A histidine, the middle one of three alternating along the chain, lay in the binding site on the target, the asymmetrical bis(5'-nucleosyl)-tetraphosphatase of Conexivisphaera calida. The binder was a 121-residue nanobody. All structures and binding effects were computed, not measured.

Target sequence: MYRDQLVMAFLDAYPLAEGHTLVVPRRHVQRFEDLTEEEACALSRALLKVSKAISKAFGVDALTIGVNDGPDAGQVVPHVHVHVIPRRQGDGAGNLHAIFRNARRISSVDMDDVARRISSNIEP

Starting nanobody: QVQLVESGGGSVQAGGSLRLSCAASGYTYSIFAIAWFRQAPGKGDERVAVITILGGNTNYADSVKGRFTISQDNAKNTVYLQMNSLKPEDTALYYCASDGFSDGGLAYDNWGQGTQVTVSS

This is the structural model for those sequences.
Amino acid sequence: MYRDQLVMAFLDAYPLAEGHTLVVPRRHVQRFEDLTEEEACALSRALLKVSKAISKAFGVDALTIGVNDGPDAGQVVPHVHVHVIPRRQGDGAGNLHAIFRNARRISSVDMDDVARRISSNIEP
Amino acid sequence: QVQLVESGGGSVQAGGSLRLSCAASGYTYSIFAIAWFRQAPGKGDERVAVITILGGNTNYADSVKGRFTISQDNAKNTVYLQMNSLKPEDTALYYCASDGFSDGGLAYDNWGQGTQVTVSS
Repeated sequence: MYRDQLVMAFLDAYPLAEGHTLVVPRRHVQRFEDLTEEEACALSRALLKVSKAISKAFGVDALTIGVNDGPDAGQVVPHVHVHVIPRRQGDGAGNLHAIFRNARRISSVDMDDVARRISSNIEP
Repeated sequence: QVQLVESGGGSVQAGGSLRLSCAASGYTYSIFAIAWFRQAPGKGDERVAVITILGGNTNYADSVKGRFTISQDNAKNTVYLQMNSLKPEDTALYYCASDGFSDGGLAYDNWGQGTQVTVSS
């Protein structure tokens, strides 16, 4: 389907919708955080091309694009793969918030403190 | 979807060698890994070797380390199991199975019919 020096794209083995595609690095790397910057950029460029092609091929105006990163997030295959899933009105699927249907409200959250904790761990 | 066909089984004396082939057809791009399993009479399945299609990473059961080698020829969509220094306890039905590239499937839920390997003492 798509291939360059750093990335490939192909259909999911058990697709959730017609055209459910995976965009993956060619190098065996398990976690998204372990991609090189060059690989992350190549993945993003391929994702853009593949997303446009899928939308045209299936006549859809919506896609779910996402990564299950780590076993606790439901990653089953230990190789980075970005899902691109065509969406249609009435397909019975929800959005990202819907997969957390039993989520509890966080009873006390200082949003500025949370943001600072993340920012302080970003490496230059 | 993906179909796997084994070949190369047969009878051999202890100490001998065989090479098994697992030919994949259909939409083979969706294969993450291919593994060789064996089932001896009256025993459960044992995964003897596995190879990931991207990257070529391999893993072996302790019972076959140093004697068996898994490899791939991607131009032919074929995975091989080279079996050296065969022992009578290696006698089993050998089959390959594929693990599909998906977060939704079961591991190794697609397998071939198998090929018999018989090792006589």

Numbering ran sequentially along each chain, not by an antibody scheme, making those target histidines H79, H81 and H83. Every substitution was made in the nanobody, on the best design so far, called the current lead.

## Trial 1: F101H

F101 in CDR3 lay against target F10, L22, V24, V77, H79 and H81, and shared a backbone hydrogen bond with target A13. F101H was predicted to make the nanobody bind far worse. The variant could not be placed reliably, probably because a smaller, polar ring suited this largely hydrophobic pocket poorly.

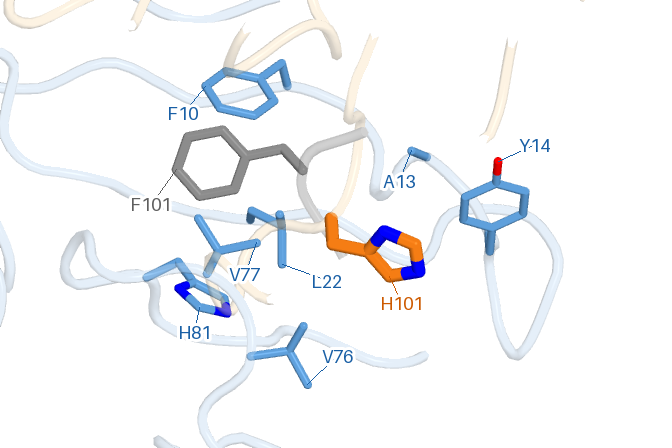
F101H laid onto the earlier design's pose, with the old side chain gray, the new one orange, and target residues including F10, L22, V77 and H81 blue. The close-ups each come from a single predicted structure, whose polar contacts are dashed; some don't hold up in repeat predictions, and the text doesn't count them.

## Trial 2: G104R

G104 in CDR3 had no lasting target contact. Relative to the current lead, G104R gave a roughly equivalent predicted binder and was not kept. The arginine rested on target Y14, and binder D103 gained a hydrogen bond to the target V77 backbone, but these additions apparently counted for little.

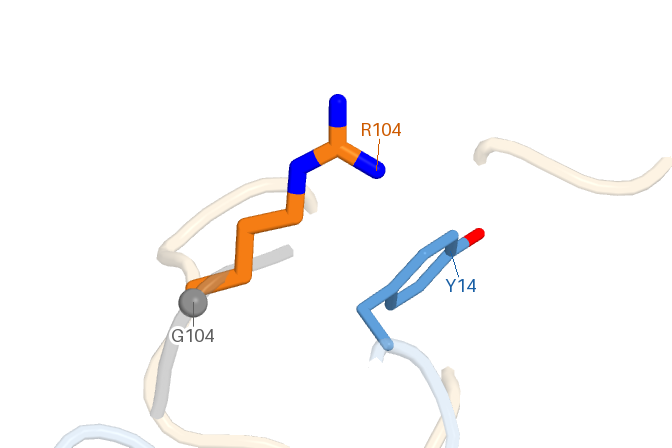
G104R beside target Y14.

## Trial 3: F32N, N57I, D103Q

F32 in CDR1 touched target V77 and P78, and N57 in CDR2 hydrogen-bonded to target H28. D103 in CDR3 bonded to target N68, H81, H83 and the V76 backbone. Of the two designs, the better predicted binder was the current lead, by far. The variant had no dependable pose. Lost aromatic packing or a disrupted polar network could have been responsible, but no substitution was isolated.

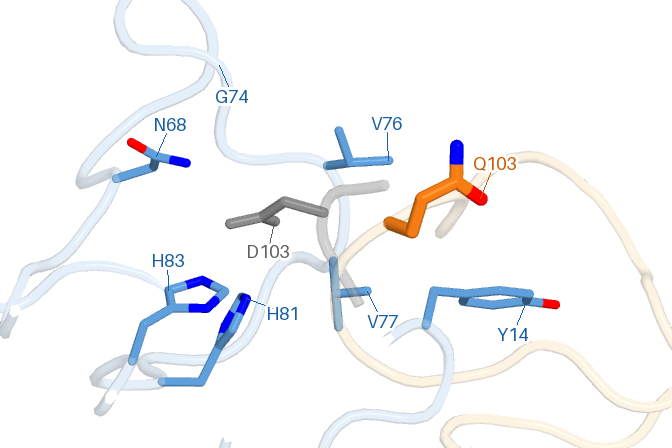
D103Q with target N68, V76, V77, H81 and H83.

## Trial 4: D99K, G104R, L106F

D99, G104 and L106, all in CDR3, made no consistent contact with the target. In silico, the variant's affinity improved over the current lead, and all three substitutions were carried forward.

F106 covered target V76, V77 and P78. R104 lay along target Y14 and L16 and hydrogen-bonded to the backbone of target Y14 and P15, while K99 found no steady partner. Binder D103 traded its bond to target N68 for one to the V77 backbone, and binder Y27 left target F10. Since G104R alone had been neutral, an aromatic ring on the nonpolar valine and proline patch was a plausible explanation, though K99 or a joint effect could not be excluded.

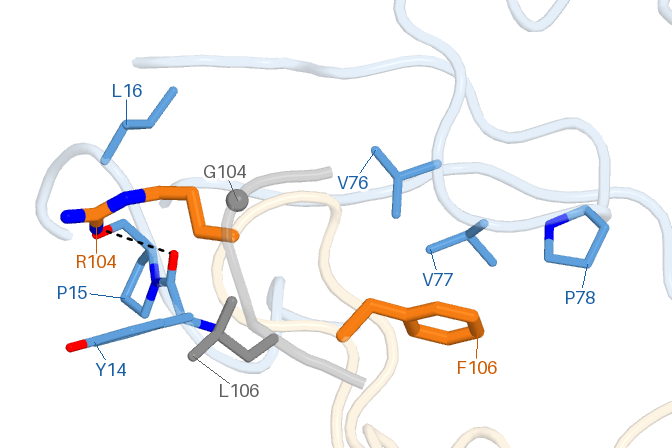
G104R and L106F with target Y14, P15, L16, V76, V77 and P78.

## Trial 5: R104G, F106L, D109I

In CDR3, R104 engaged target Y14 to L16, F106 covered target V76 to P78, and D109 had no stable contact in this lead. Together, the substitutions were predicted to make the nanobody bind worse, and they were dropped. G104 only grazed target Y14, L106 reached just target V76, and I109 met target Y14. Binder D103 regained its bond to target N68 and packed against the target histidines H81 and H83, apparently too little to offset thinner coverage of both target loops.

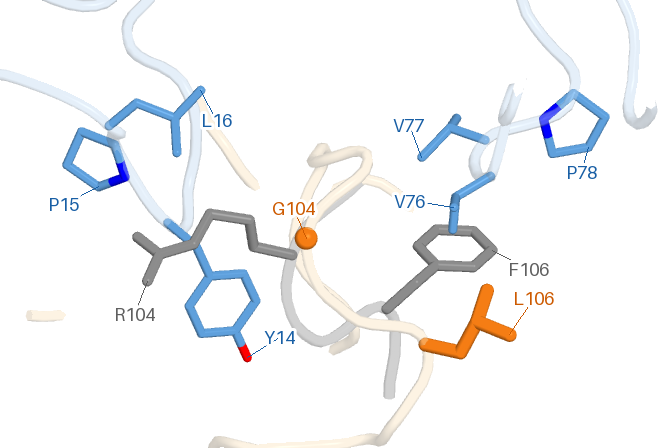
R104G and F106L with target Y14 to L16 and V76 to P78.

## Trial 6: N57T

N57 in CDR2 hydrogen-bonded to target H28. Compared with the current lead, N57T made an equivalent binder in the model, and asparagine stayed. Threonine held no regular contact, which suggested that the bond was dispensable.

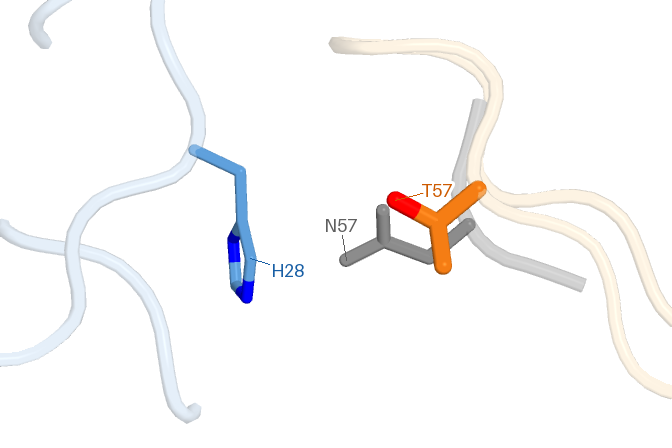
N57T beside target H28.

## Trial 7: L54Y, F101D, R104Y

L54 in CDR2 touched target H79, while in CDR3, F101 filled the hydrophobic pocket and R104 lay along target Y14 to L16. Between lead and variant, the prediction strongly favored the current lead. No reliable complex emerged. Burying a carboxylate at position 101 was the likeliest problem, although the other substitutions may have contributed.

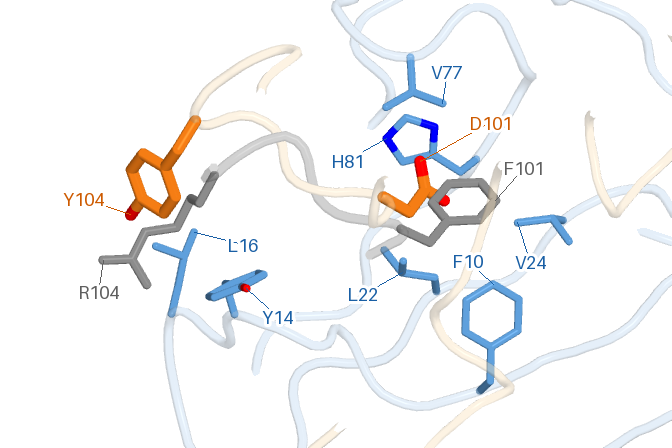
F101D and R104Y with target F10, Y14, L16, L22 and V77.

## Trial 8: D103E

D103 in CDR3 hydrogen-bonded to target H81 and H83 and to the backbone of target V76 and V77. The D103E variant's computed affinity was on par with the current lead, which was retained. Glutamate kept those bonds except the one to target H83, and added packing on target Q75, V77 and H81. The site seemed to accommodate a carboxylate at either length.

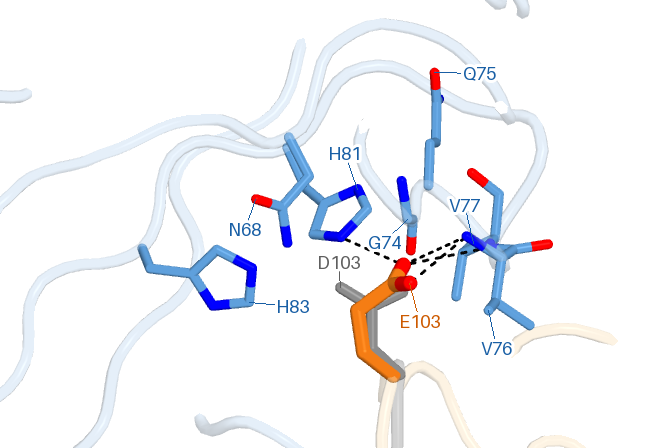
D103E with target Q75, V76, V77, H81 and H83.

## Trial 9: S30T, L54E, F106S

S30 in CDR1 bonded to the target L11 backbone and touched target A13. L54 in CDR2 met target H79, and F106 in CDR3 covered target V76 to P78. The combination made predicted binding far worse, and the variant's pose was uncertain. Replacing two hydrophobic side chains with polar ones probably cost packing, but the individual effects were unresolved.

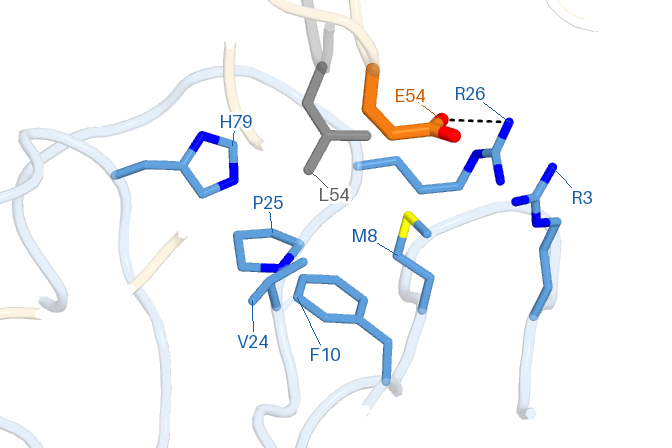
L54E with target M8, F10, V24, R26 and H79.

## Trial 10: G105R

G105 in CDR3 only brushed target Y14. Relative to the current lead, G105R produced a better predicted binder, which became the new lead. R105 packed against target Y14, while binder R104 lost its bond to that residue's backbone. The long chain and flat guanidinium of arginine probably gave the tyrosine a packing surface that glycine could not.

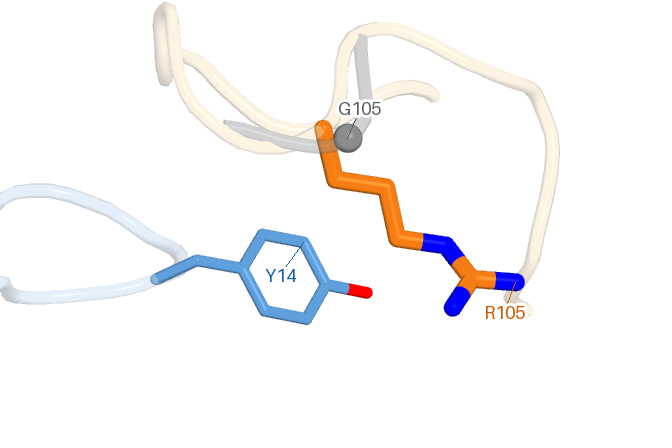
G105R beside target Y14.

## Trial 11: F101I

F101 in CDR3 now contacted target F10, L22, V77, H79 and H81. Of the current lead and the F101I variant, the lead was by far the better modelled binder. Isoleucine kept the hydrophobic partners and the backbone bond to target A13, but reached neither histidine. Binder S30 also lost its bond to target L11. Hydrophobicity alone seemed insufficient, and together with F101H this pointed to a need for a large, nonpolar ring.

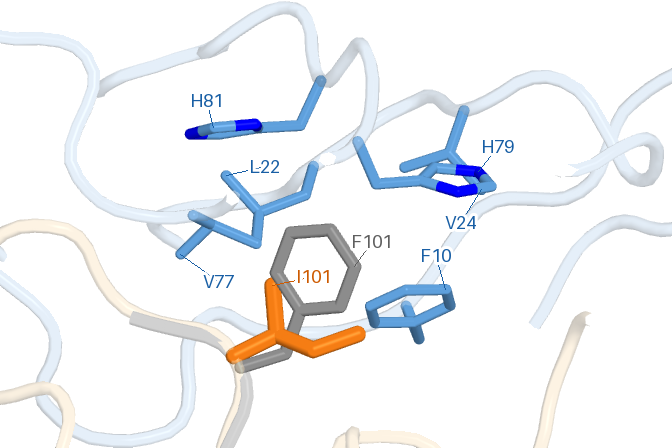
F101I with target F10, L22, V24, V77, H79 and H81.

## Trial 12: R104G

R104 in CDR3 lay on target Y14 and L16 and bonded to the target P15 backbone. In silico, R104G left affinity about level with the current lead, and arginine was retained. Glycine preserved none of these contacts. As in trial 2, the arginine appeared to add contacts without adding much predicted strength.

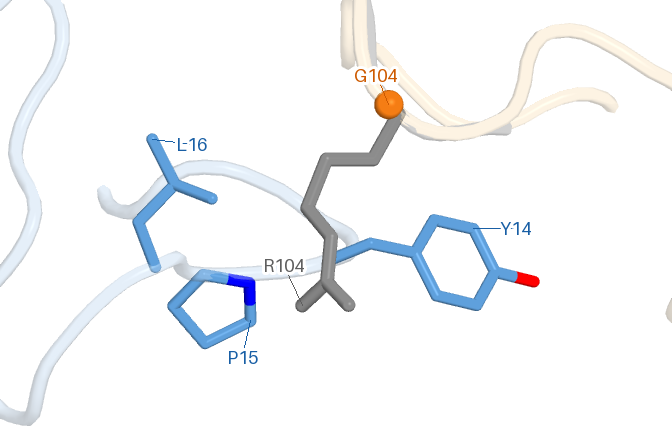
R104G with target Y14, P15 and L16.

## Trial 13: Y29H

Y29 in CDR1 leaned on target F10. With Y29H, the nanobody was expected to bind about as before, so the lead stood. Histidine made only glancing contact with target F10, suggesting that this packing mattered little.

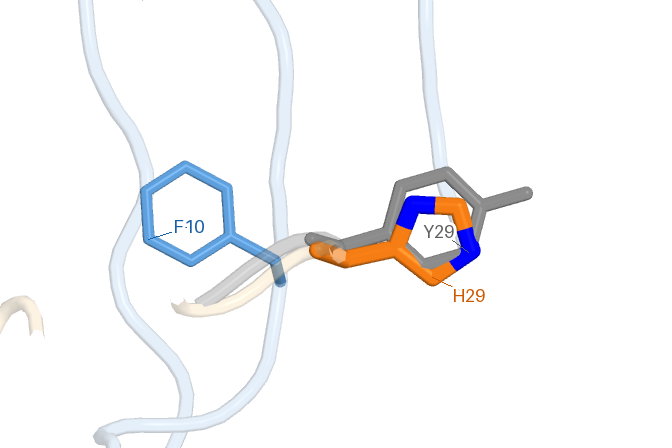
Y29H beside target F10.

## Trial 14: S102E

S102 in CDR3 hydrogen-bonded to target D12 and sat against target A13 and Y14. Against the current lead, S102E made a far poorer predicted binder. Glutamate touched only target Y14. Binder F101 lost its backbone bond to target A13, and binder S30 moved from target L11 and A13 onto F10. A larger, negative side chain beside target D12 probably displaced the neighboring binder residues through crowding and repulsion.

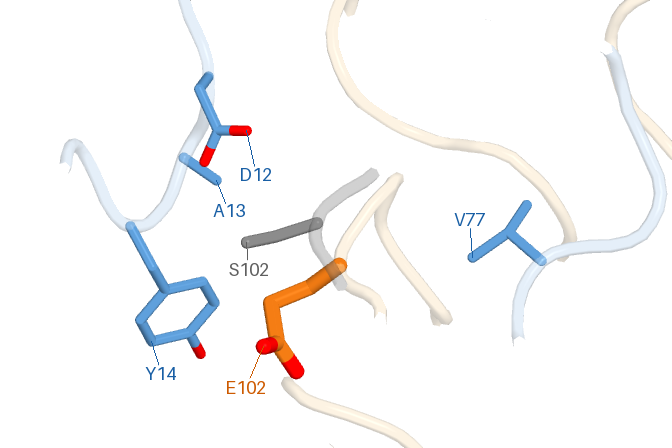
S102E with target D12, A13, Y14 and V77.

## Trial 15: G100D

G100 in CDR3 made faint contact with target A13. Of the current lead and the G100D variant, the lead was predicted to bind better. Aspartate packed against target A13 and Y14 and hydrogen-bonded to the latter. However, the bonds from binder S30 and F101 to the target backbone disappeared, as with S102E. Glycine probably allowed a close approach worth more than the new contacts.

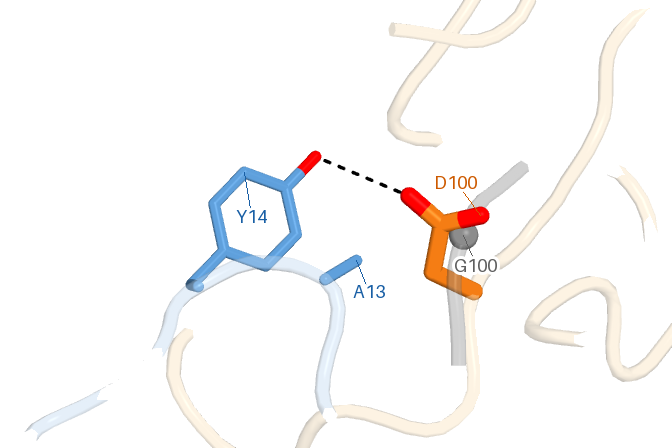
G100D with target A13 and Y14.

## Trial 16: Y29M

Y29 in CDR1 still rested against target F10. The Y29M variant's modelled affinity roughly matched the current lead's, and tyrosine stayed. Methionine maintained the contact, so an aromatic ring seemed unnecessary here.

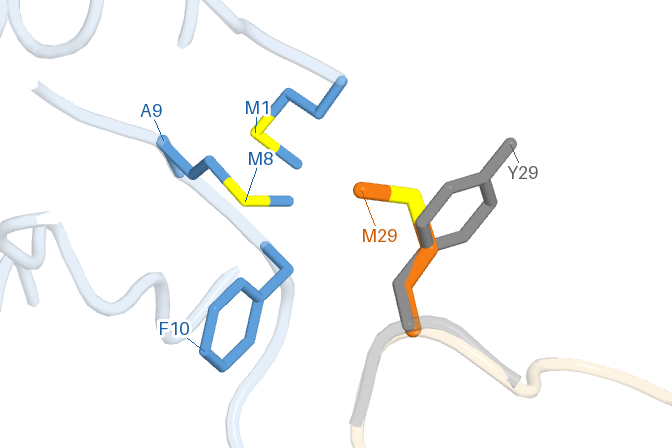
Y29M with target M1, M8, A9 and F10.

## Trial 17: Y29F, R105E, D109V

Y29 in CDR1 touched target F10. In CDR3, R105 and D109 both packed against target Y14, and D109 also hydrogen-bonded to it. The three substitutions were predicted to weaken binding and were discarded. F29 and E105 kept their positions' contacts, whereas V109 scarcely reached the tyrosine. Given the tolerance of position 29, the lost hydrogen bond or the charge reversal at 105 seemed the likelier cause, but they were not separated.

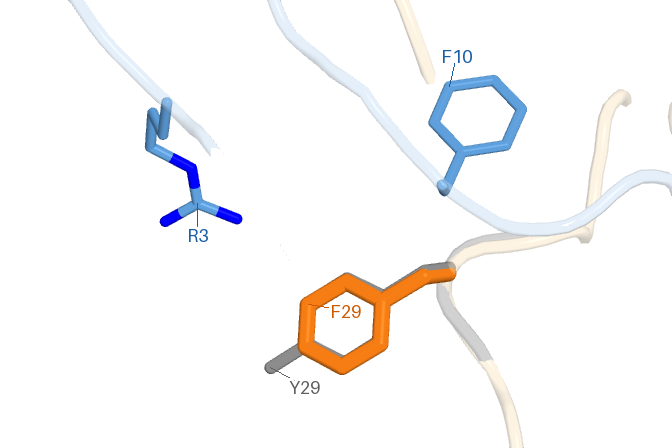
Y29F with target R3 and F10.

## Trial 18: Y27G, F101V, R105G

Y27 in CDR1 touched target L11 and bonded to its backbone. In CDR3, F101 occupied the pocket and R105 lay on target Y14. Relative to the current lead, the variant was a much poorer predicted binder, with no trustworthy pose. Trials 10 and 11 suggested costs from removing R105 and shrinking F101, while the share of Y27G remained unknown.

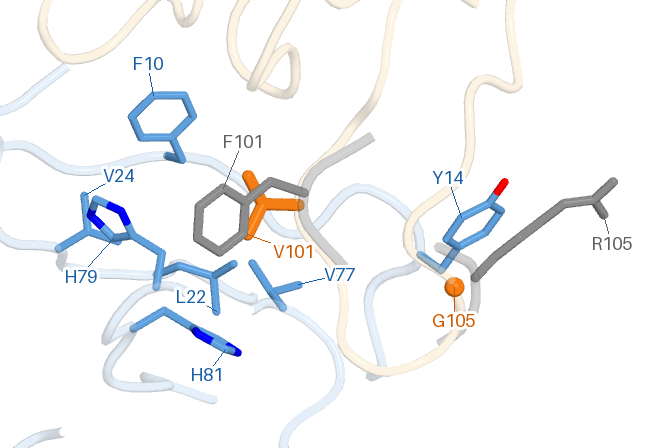
F101V and R105G with target F10, Y14, L22, V77, H79 and H81.

## The final design

The best design was the lead from trial 10, carrying D99K, G104R, G105R and L106F, all in CDR3. It was predicted to bind better than the starting nanobody, and its interface was modelled with confidence.

Final sequence: QVQLVESGGGSVQAGGSLRLSCAASGYTYSIFAIAWFRQAPGKGDERVAVITILGGNTNYADSVKGRFTISQDNAKNTVYLQMNSLKPEDTALYYCASKGFSDRRFAYDNWGQGTQVTVSS

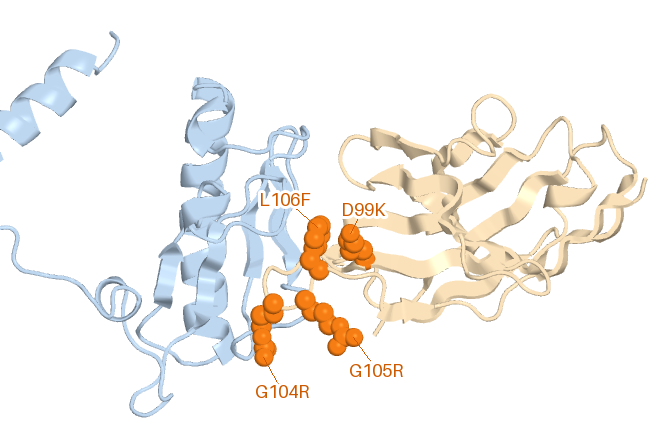
The whole final complex, with the target pale blue, the binder pale orange, and side chains that differ from the start as orange spheres.

## What the target wanted

The predictions favored an interface carried by CDR3, with phenylalanine at binder position 101 in the pocket formed by target F10, L22, V77, H79 and H81. They preferred small neighbors, G100 and S102, which appeared to preserve the bonds from binder F101 and S30 to the target backbone. At position 103, either aspartate or glutamate served beside target H81 and the V76 and V77 backbone.

Around this core, arginine at 105 against target Y14 was the only gain isolated by a single substitution. An aromatic residue at 106 over target V76 to P78, and aspartate at 109 near target Y14, had support only from combined changes, and the role of K99 was unresolved. Binder positions 29, 57 and 104 tolerated the single substitutions tried.

The predictions argued against a polar or smaller aliphatic residue at 101 and against larger, acidic residues at 100 or 102. New side-chain contacts were a poor trade when they came with the loss of hydrogen bonds to the backbone of target L11 and A13.